# Reading a minibinder interface on a Clostridium HIRAN domain protein

How does a small helical protein hold on to a surface that mixes oily side chains with positive charges? Burying nonpolar surface is generally favorable, but stripping water from a charge has a cost. That is the problem posed by our target, a HIRAN domain-containing protein from Clostridium.

Target sequence, possibly a single domain: MDKNKHFLINLDNGGGIIRHIKNGSLGLPFNDEIYLLTVKVSGIKYYLEELSTKIKHKDKIILIREPENKYDKYAISVLNVKNEKIGYVPRDKNKIFSRIMDGGKVLTGEIRFIETYENGIDEIWIKIIMKDF

Starting binder, 80 residues: PTVEETLADFRRQAEALREALAAGDEDADEVRAALTFLGLEVLDFAGENRDSPFHDQLLQASKDIFASAGPPALFRFFYQ

The predicted pose of the binder on its target:
């Protein structure tokens, strides 16, 4: 039974994915995890020094929609498992992910790799995975 | 750009990704993920352009992309 009646976001935005998710007459949840994309986390320089734990390869991450974000209605924050913010899904990729999440699908992810430079961590890349449970 | 020009660009991106997958020089899971994401982008764009004379071609393009390398569950969800 589909619990999608409370899509809070964007019936009026007309995105085809949201309409297909809501009209998905198949109705069955995915039994598999679907790898969607690996992206560079935006804005990490504002958050890294506040983290209570070291970030490492394959750490699980949490994706949280920020529909009230006044600068980007598609904003998705990236958190560690202690709910500490690491950064954001990049703006050039977040529209599709936000619409999937608003359509009731669960997105998860993990640290795919970390690039370091002389001043410490320079880039964090996460793989984003869709679960439908 | 026009809907027709955007469709052409989606098809060029899809072809580049299919070629990368066939060549085997890159991580196949990464290329399949990129194809999956592109298919979702095309499908989303089709929904925004339901009145376009290119709407059916956008739907077909997304179907072709998902069939190439998309997860079977997404293909079944959208096209069964």
């Amino acid at each position: 039974m589909d619990k999608n009646k409370h899509f809070l976001i964007n019936l009026d935005n007309g995105g085809g994915i949201i309409r297909h998710i809501k009209n998905g007459s198949l109705g069955l949840p995915f039994n598999d995890e679907i790898y969607l994309l690996t992206v560079k986390v935006s804005g990490i320089k504002y958050y890294l020094e506040e983290l209570s734990t070291k970030i490492k390869h394959k750490d699980k991450i949490i994706l949280i929609r920020e529909p009230e974000n006044k600068y980007d209605k598609y904003a998705i924050s990236v958190l560690n498992v202690k709910n500490e913010k690491i950064g954001y899904v990049p703006r050039d990729k977040n529209k599709i992910f936000s619409r999937i999440m608003d359509g009731g699908k669960v997105l998860t992810g993990e640290i795919r790799f970390i690039e370091t430079y002389e001043n410490g961590i320079d880039e964090i890349w996460i793989k984003i995975i869709m679960k439908d449970f | 750009p026009t809907v027709e020009e955007t469709l052409a660009d989606f098809r060029r991106q899809a072809e580049a990704l299919r070629e990368a997958l066939a060549a085997g020089d890159e991580d196949a899971d990464e290329v399949r993920a990129a194809l999956t994401f592109l298919g979702l982008e095309v499908l989303d764009f089709a929904g925004e352009n339901r009145d376009s004379p290119f709407h059916d071609q956008l739907l077909q393009a997304s179907k072709d992309i998902f069939a190439s390398a998309g997860p079977p569950a997404l293909f079944r969800f959208f096209y069964q």

Every structure here is predicted, and every verdict on binding is computed from those models rather than measured. All mutations are in the binder, and each variant is built on and compared with the incumbent, the best design so far.

## 1. E48H and A73L

Binder Glu48, on helix 2, forms salt bridges with target Lys95 and Arg99, while binder Ala73, on helix 4, rests against target Phe30. What do histidine and leucine do in their places?

Result: The variant ranks worse. The binder shifts, His48 hydrogen-bonds to target Arg99, and Leu73 meets target Ile34. Losing the salt bridges may be the cost, though neither mutation is tested alone.

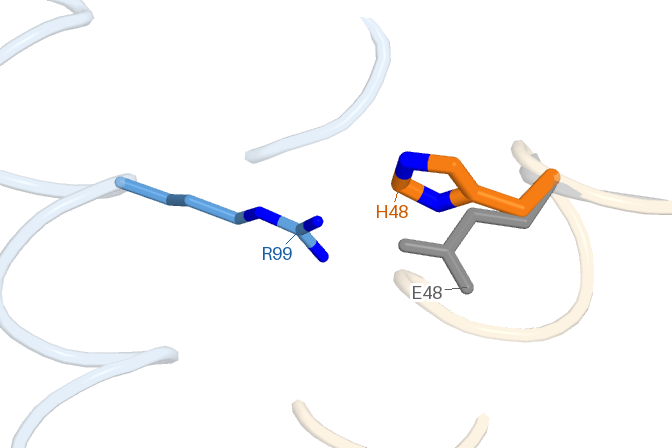
E48H near target Arg99, with the old binder overlaid on the new pose (old side chain gray, new orange, target residues blue). Each close-up shows one of several predicted models, with close polar atoms joined by dashes; the text follows the consensus of the predictions, so the two can differ.

## 2. L40V and L43V

On helix 2, Leu40 lies against target Ile96 and Leu43 grazes target Gly16. Can valines stand in for both?

Result: This pair scores far below the incumbent, and no reliable binding pose emerges. Valine has a shorter reach and suits helices less well, and either could matter.

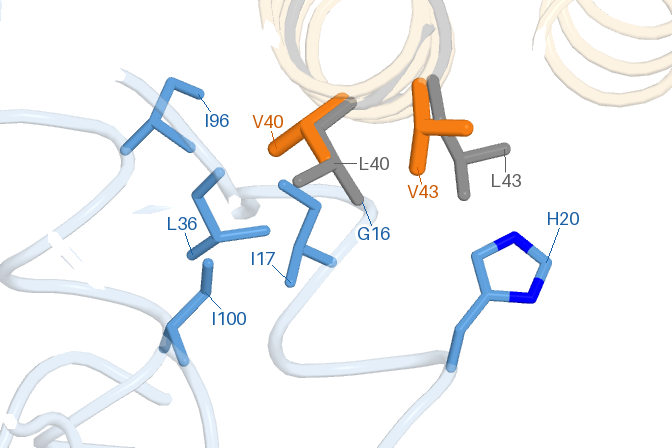
L40V and L43V overlaid on the earlier pose, near target Gly16, Ile17 and Ile96.

## 3. L40E

What if Leu40 alone changes, offering target Ile96 a glutamate?

Result: The predicted effect is strongly negative, and the binder cannot be placed with confidence. A charge probably fares badly among such nonpolar neighbors.

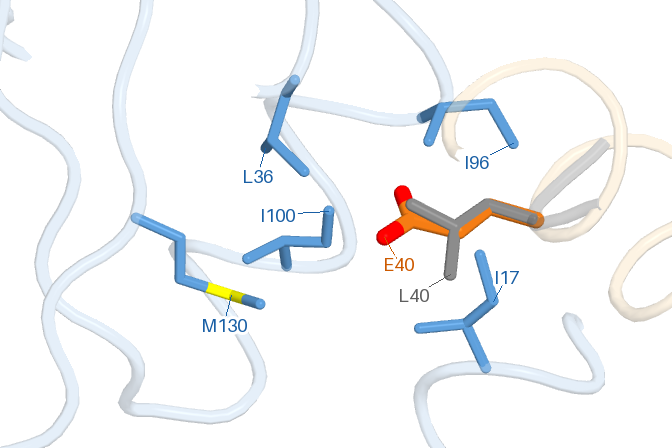
L40E overlaid on the earlier pose, among target Ile17, Leu36, Ile96 and Ile100.

## 4. A34R

Ala34, on binder helix 2, only brushes target Leu37. Does a long, charged arginine make a difference?

Result: It comes out ahead in the prediction, and A34R joins the incumbent. Arg34 still only brushes target Leu37, and the pose shifts. The contacts do not explain the gain.

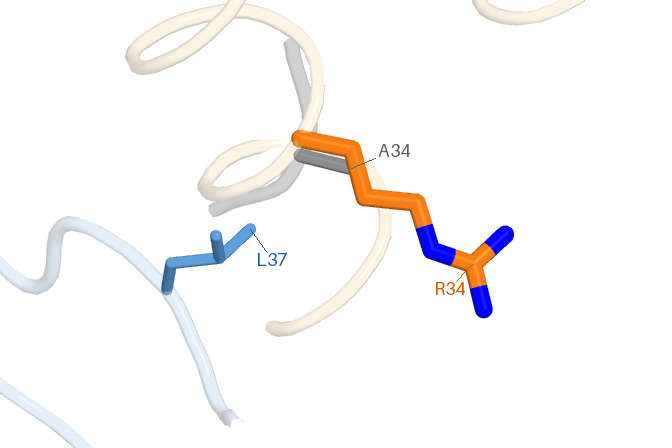
A34R beside target Leu37.

## 5. R76I

Arg76, on helix 4, skims target Leu28 and Pro29. How does a nonpolar isoleucine compare?

Result: The two rank about level, so the incumbent stays. In a shifted pose, Ile76 meets target Phe7 and Ile9, while binder Leu40 and Asp44 leave target Ile17. Gains and losses may cancel.

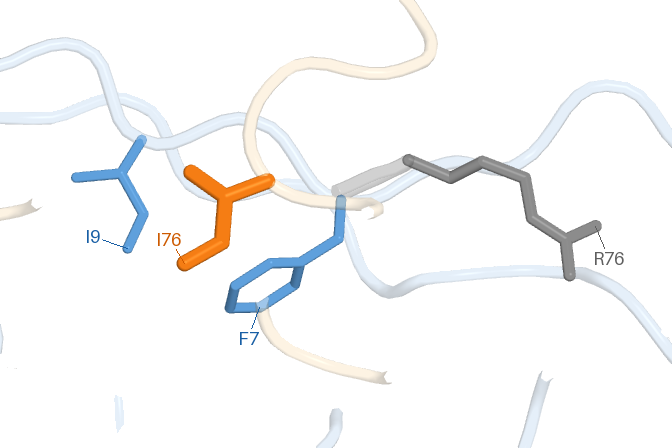
R76I near target Phe7 and Ile9, with the old binder overlaid on the new pose.

## 6. D44H

Asp44, on helix 2, sits against target Ile17 and Ile96 and pairs its charge with target Lys95 and Arg99. What happens with histidine?

Result: The variant is predicted to bind much more weakly. His44 touches target Lys95 and Ile96 without salt bridges, and binder Glu48 loses its bridge to target Arg99 as the pose moves. The ring's bulk, the lost charge or both could be responsible.

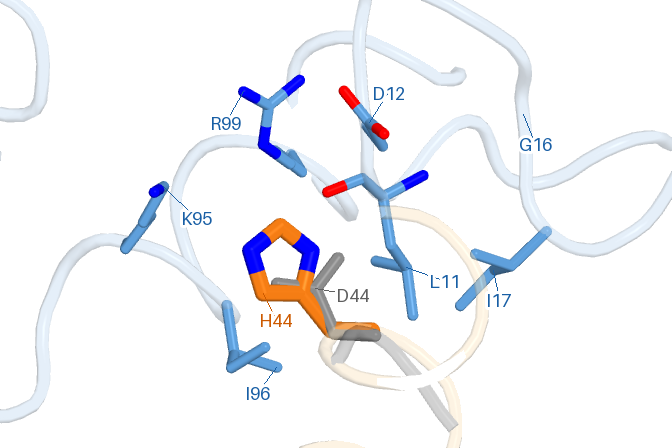
D44H among target Ile17, Lys95, Ile96 and Arg99.

## 7. A33N

Ala33, on helix 2, sets its methyl group against target Tyr35. Would asparagine suit this spot?

Result: It ranks far worse. Asn33 contacts target Leu37 instead, and the repositioned binder loses the contact between its Phe77 and target Leu26. The larger polar group probably cannot fit where alanine does.

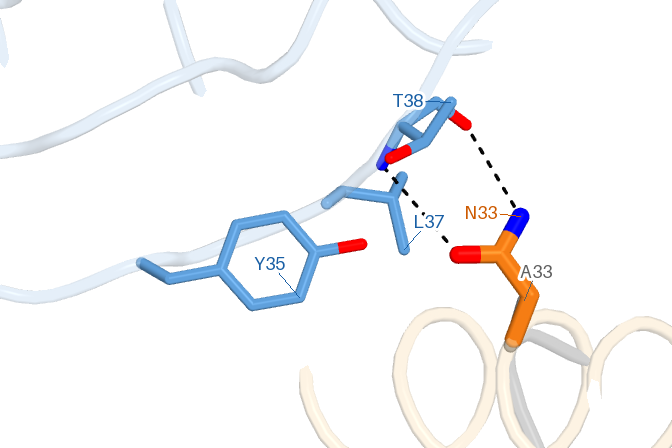
A33N near target Tyr35, Leu37 and Thr38, with the old binder overlaid on the new pose.

## 8. T36W

Thr36, on binder helix 2, lightly touches the target strand at Ile34, Tyr35 and Leu36. What comes of a much larger tryptophan?

Result: The variant falls far behind in the prediction. Trp36 finds no stable partner, and binder Asp27 and Glu48 lose salt bridges to target Arg112 and Arg99, respectively. The ring may lack room, forcing the shift in pose.

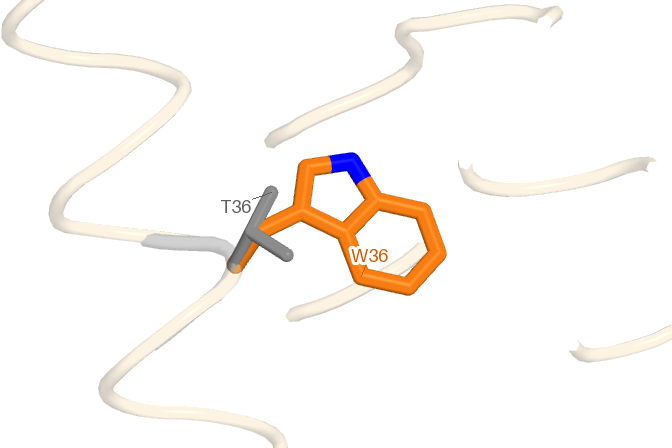
T36W with the old binder overlaid on the new pose and no target residue near enough to draw.

## 9. A33S and F37M

Binder Ala33 faces target Tyr35, and one helical turn along, Phe37 nestles among target Leu37, Lys93, Ile96 and Phe97. How do serine and methionine fare?

Result: Together they score far below the incumbent. Ser33 keeps target Tyr35 and adds a hydrogen bond to the backbone of target Leu36, but Met37 reaches only target Leu36 and Phe97. The missing ring is a plausible cause, though not an isolated one.

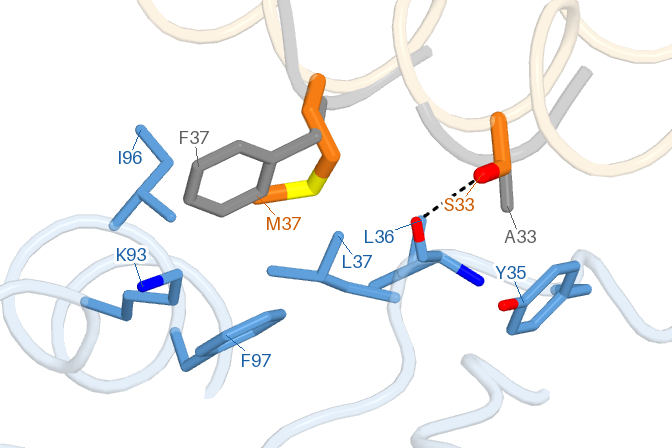
A33S and F37M near target Tyr35, Leu36, Leu37 and Phe97.

## 10. F37K and L74V

Suppose binder Phe37, with those same four neighbors, becomes lysine, while Leu74 on helix 4, which touches target Ile34, becomes valine. Which way does the ranking move?

Result: The variant ranks far worse, with no dependable pose. Lysine would bring a positive charge into a largely nonpolar patch beside target Lys93, although the shorter Val74 may contribute too.

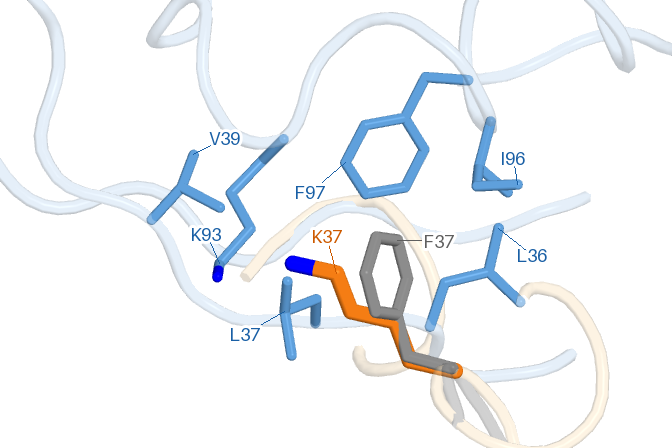
F37K overlaid on the earlier pose, near target Leu37, Lys93, Ile96 and Phe97.

## 11. E30D and L40F

On helix 2, Glu30 makes a salt bridge with target Arg112, and Leu40 contacts target Ile17 and Ile96. What follows from a shorter acid and an aromatic ring?

Result: The variant is predicted to bind more tightly, and both mutations are carried forward. Asp30 keeps the bridge and hydrogen-bonds to target Tyr35, while Phe40 adds target Leu36, Ile100 and Met130 to its neighbors. Fuller packing, the hydrogen bond or both may account for the gain.

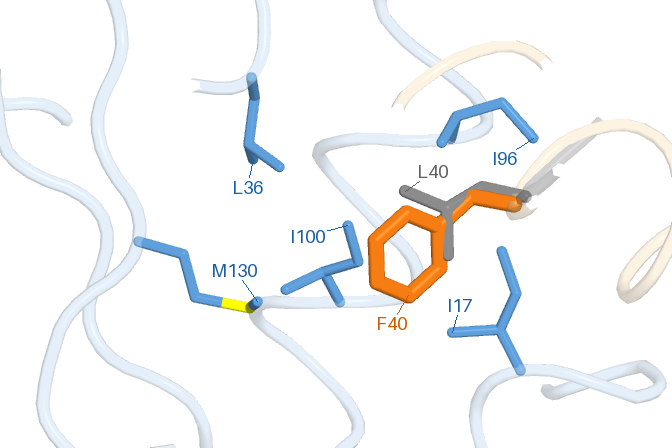
L40F among target Ile17, Leu36, Ile96, Ile100 and Met130.

## 12. R34V and F40Q

Binder Arg34 grazes target Leu36 and Leu37, and binder Phe40 occupies the nonpolar cluster just described. Can valine and glutamine take over?

Result: The predicted effect is large and negative, leaving the pose uncertain. As with L40E, polarity at position 40 is the likely problem, but removing Arg34 may also count.

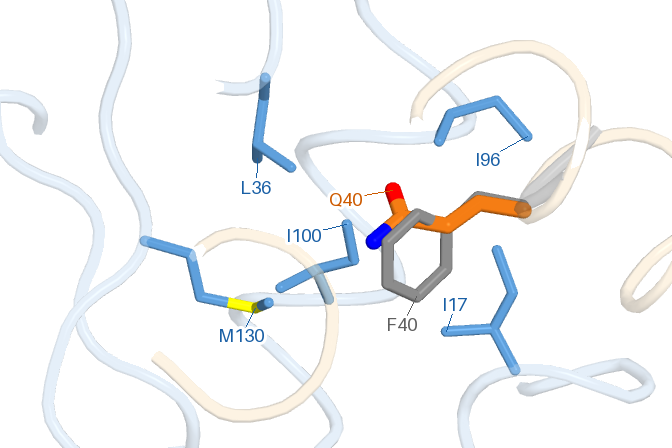
F40Q overlaid on the earlier pose, among target Ile17, Leu36, Ile96 and Ile100.

## 13. F77Y

Phe77, on helix 4, lies over target Gly24 and Ser25. Does adding a hydroxyl matter?

Result: The ranking hardly moves, and Phe77 stays. Tyr77 lies over target Ser25 and Leu26, suggesting that this region accepts either ring.

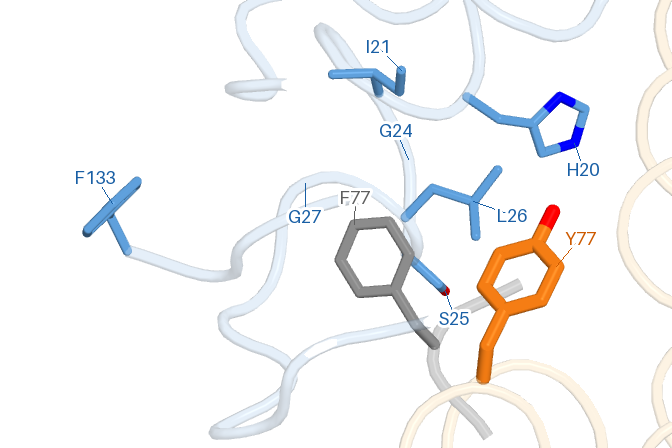
F77Y near target Gly24, Ser25 and Leu26.

## 14. F40L and P71Q

Binder Phe40 contacts the cluster around target Ile96, and Pro71, in a binder loop, leans on target Ile34. What if leucine returns and the proline becomes glutamine?

Result: The variant scores about the same and is not kept. Leu40 retains only target Ile96, and Gln71 scarcely reaches target Ile34. In the shifted pose, however, binder Phe77 and Phe78 pick up target Met130 and Ile100, respectively, which may compensate.

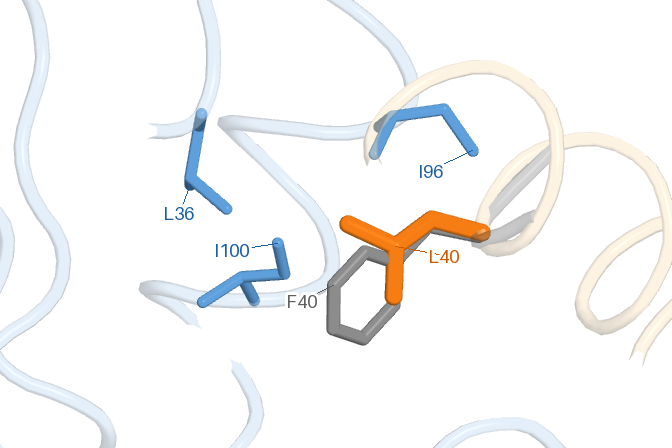
F40L near target Leu36, Ile96 and Ile100, with the old binder overlaid on the new pose.

## 15. R50G

Arg50, in a binder loop, lies against target Arg19, bringing two positive charges close. What does glycine change?

Result: The predicted effect is about neutral, so the incumbent stands. Gly50 makes no lasting target contact, and relief from repulsion may offset the lost packing.

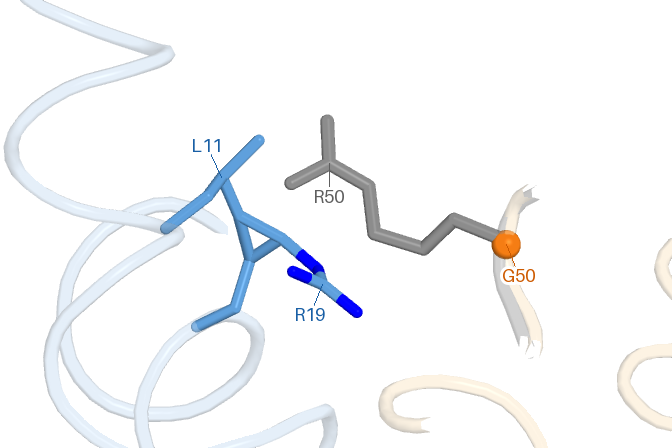
R50G near target Leu11 and Arg19.

## 16. D29L

Asp29, early in helix 2, rests on target Tyr35. How does leucine do beside that ring?

Result: It ranks far worse, and the model settles on no trustworthy pose. Aspartate may stabilize the start of the helix or suit the target's positive charges, but its one contact does not explain so large a drop.

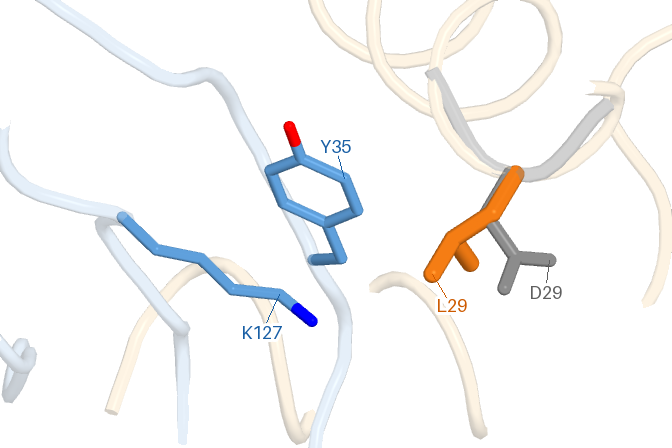
D29L overlaid on the earlier pose, near target Tyr35 and Lys127.

## 17. F37Y

Binder Phe37 still sits among target Leu37, Lys93, Ile96 and Phe97. What about tyrosine here?

Result: The prediction is roughly a tie, and Phe37 remains. Tyr37 keeps all four neighbors and hydrogen-bonds to the backbone of target Lys93. That bond may only repay the cost of taking the hydroxyl out of water.

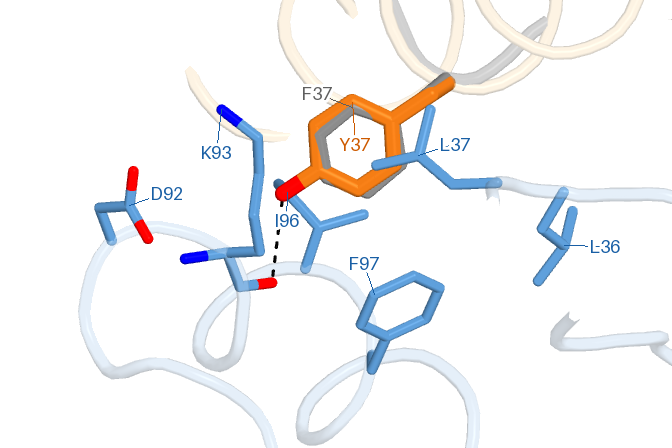
F37Y among target Leu37, Lys93, Ile96 and Phe97.

## 18. F37M and L43S

With binder Phe37 in that same patch, Leu43 now presses against target Gly16, Ile17 and His20. Will methionine and serine serve?

Result: The variant comes out behind in the prediction. Met37 contacts target Leu36, Ile96 and Phe97, while Ser43 merely grazes target Ile17. Thinner packing at either position could explain the loss.

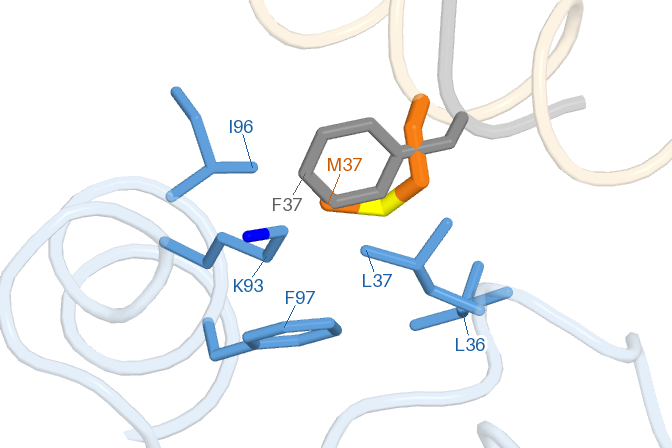
F37M near target Leu36, Leu37, Ile96 and Phe97.

## 19. D44N

Binder Asp44 touches target Ile17 and Ile96 and bridges to target Lys95 and Arg99. What happens with asparagine, similar in size but neutral?

Result: It ranks alongside the incumbent, which is retained. Asn44 keeps both isoleucine contacts and hydrogen-bonds to target Arg99. This suggests that D44H suffers more from its shape than from losing the charge.

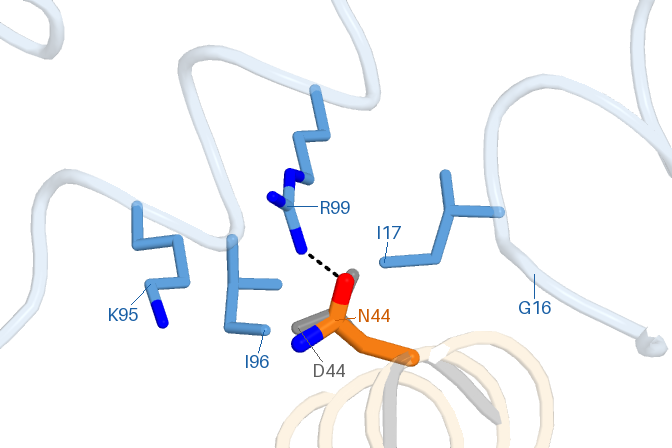
D44N near target Ile17, Lys95, Ile96 and Arg99, with the old binder overlaid on the new pose.

## What does this target want from a binder?

The best design is variant 11, carrying E30D, A34R and L40F. It ranks far better than the start, and its interface is predicted with confidence.

Final sequence: PTVEETLADFRRQAEALREALAAGDEDADDVRARLTFLGFEVLDFAGENRDSPFHDQLLQASKDIFASAGPPALFRFFYQ

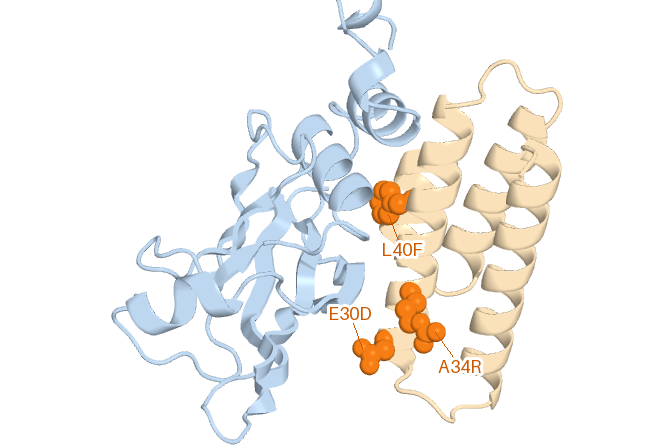
The final complex, with the target pale blue, the binder pale orange and side chains that differ from the start as orange spheres.

The predictions favor a nonpolar stripe along binder helix 2. That means phenylalanine or tyrosine at 37 against target Ile96 and Phe97, phenylalanine or leucine at 40, and probably leucine at 43. Helix 4 adds packing on target His20, Phe30 and Ile34, and tolerates the substitutions tried at binder positions 76 and 77.

At one end of the stripe, the models favor a small Ala33 and Asp29 against target Tyr35, an acid at 30 facing target Arg112, and arginine over alanine at 34. At the other, they favor a compact aspartate or asparagine at 44, and probably glutamate at 48, toward target Lys95 and Arg99.

They argue against bulk at binder positions 33, 36 and 44, leucine at 29, and charged or strongly polar side chains at 40 and probably 37.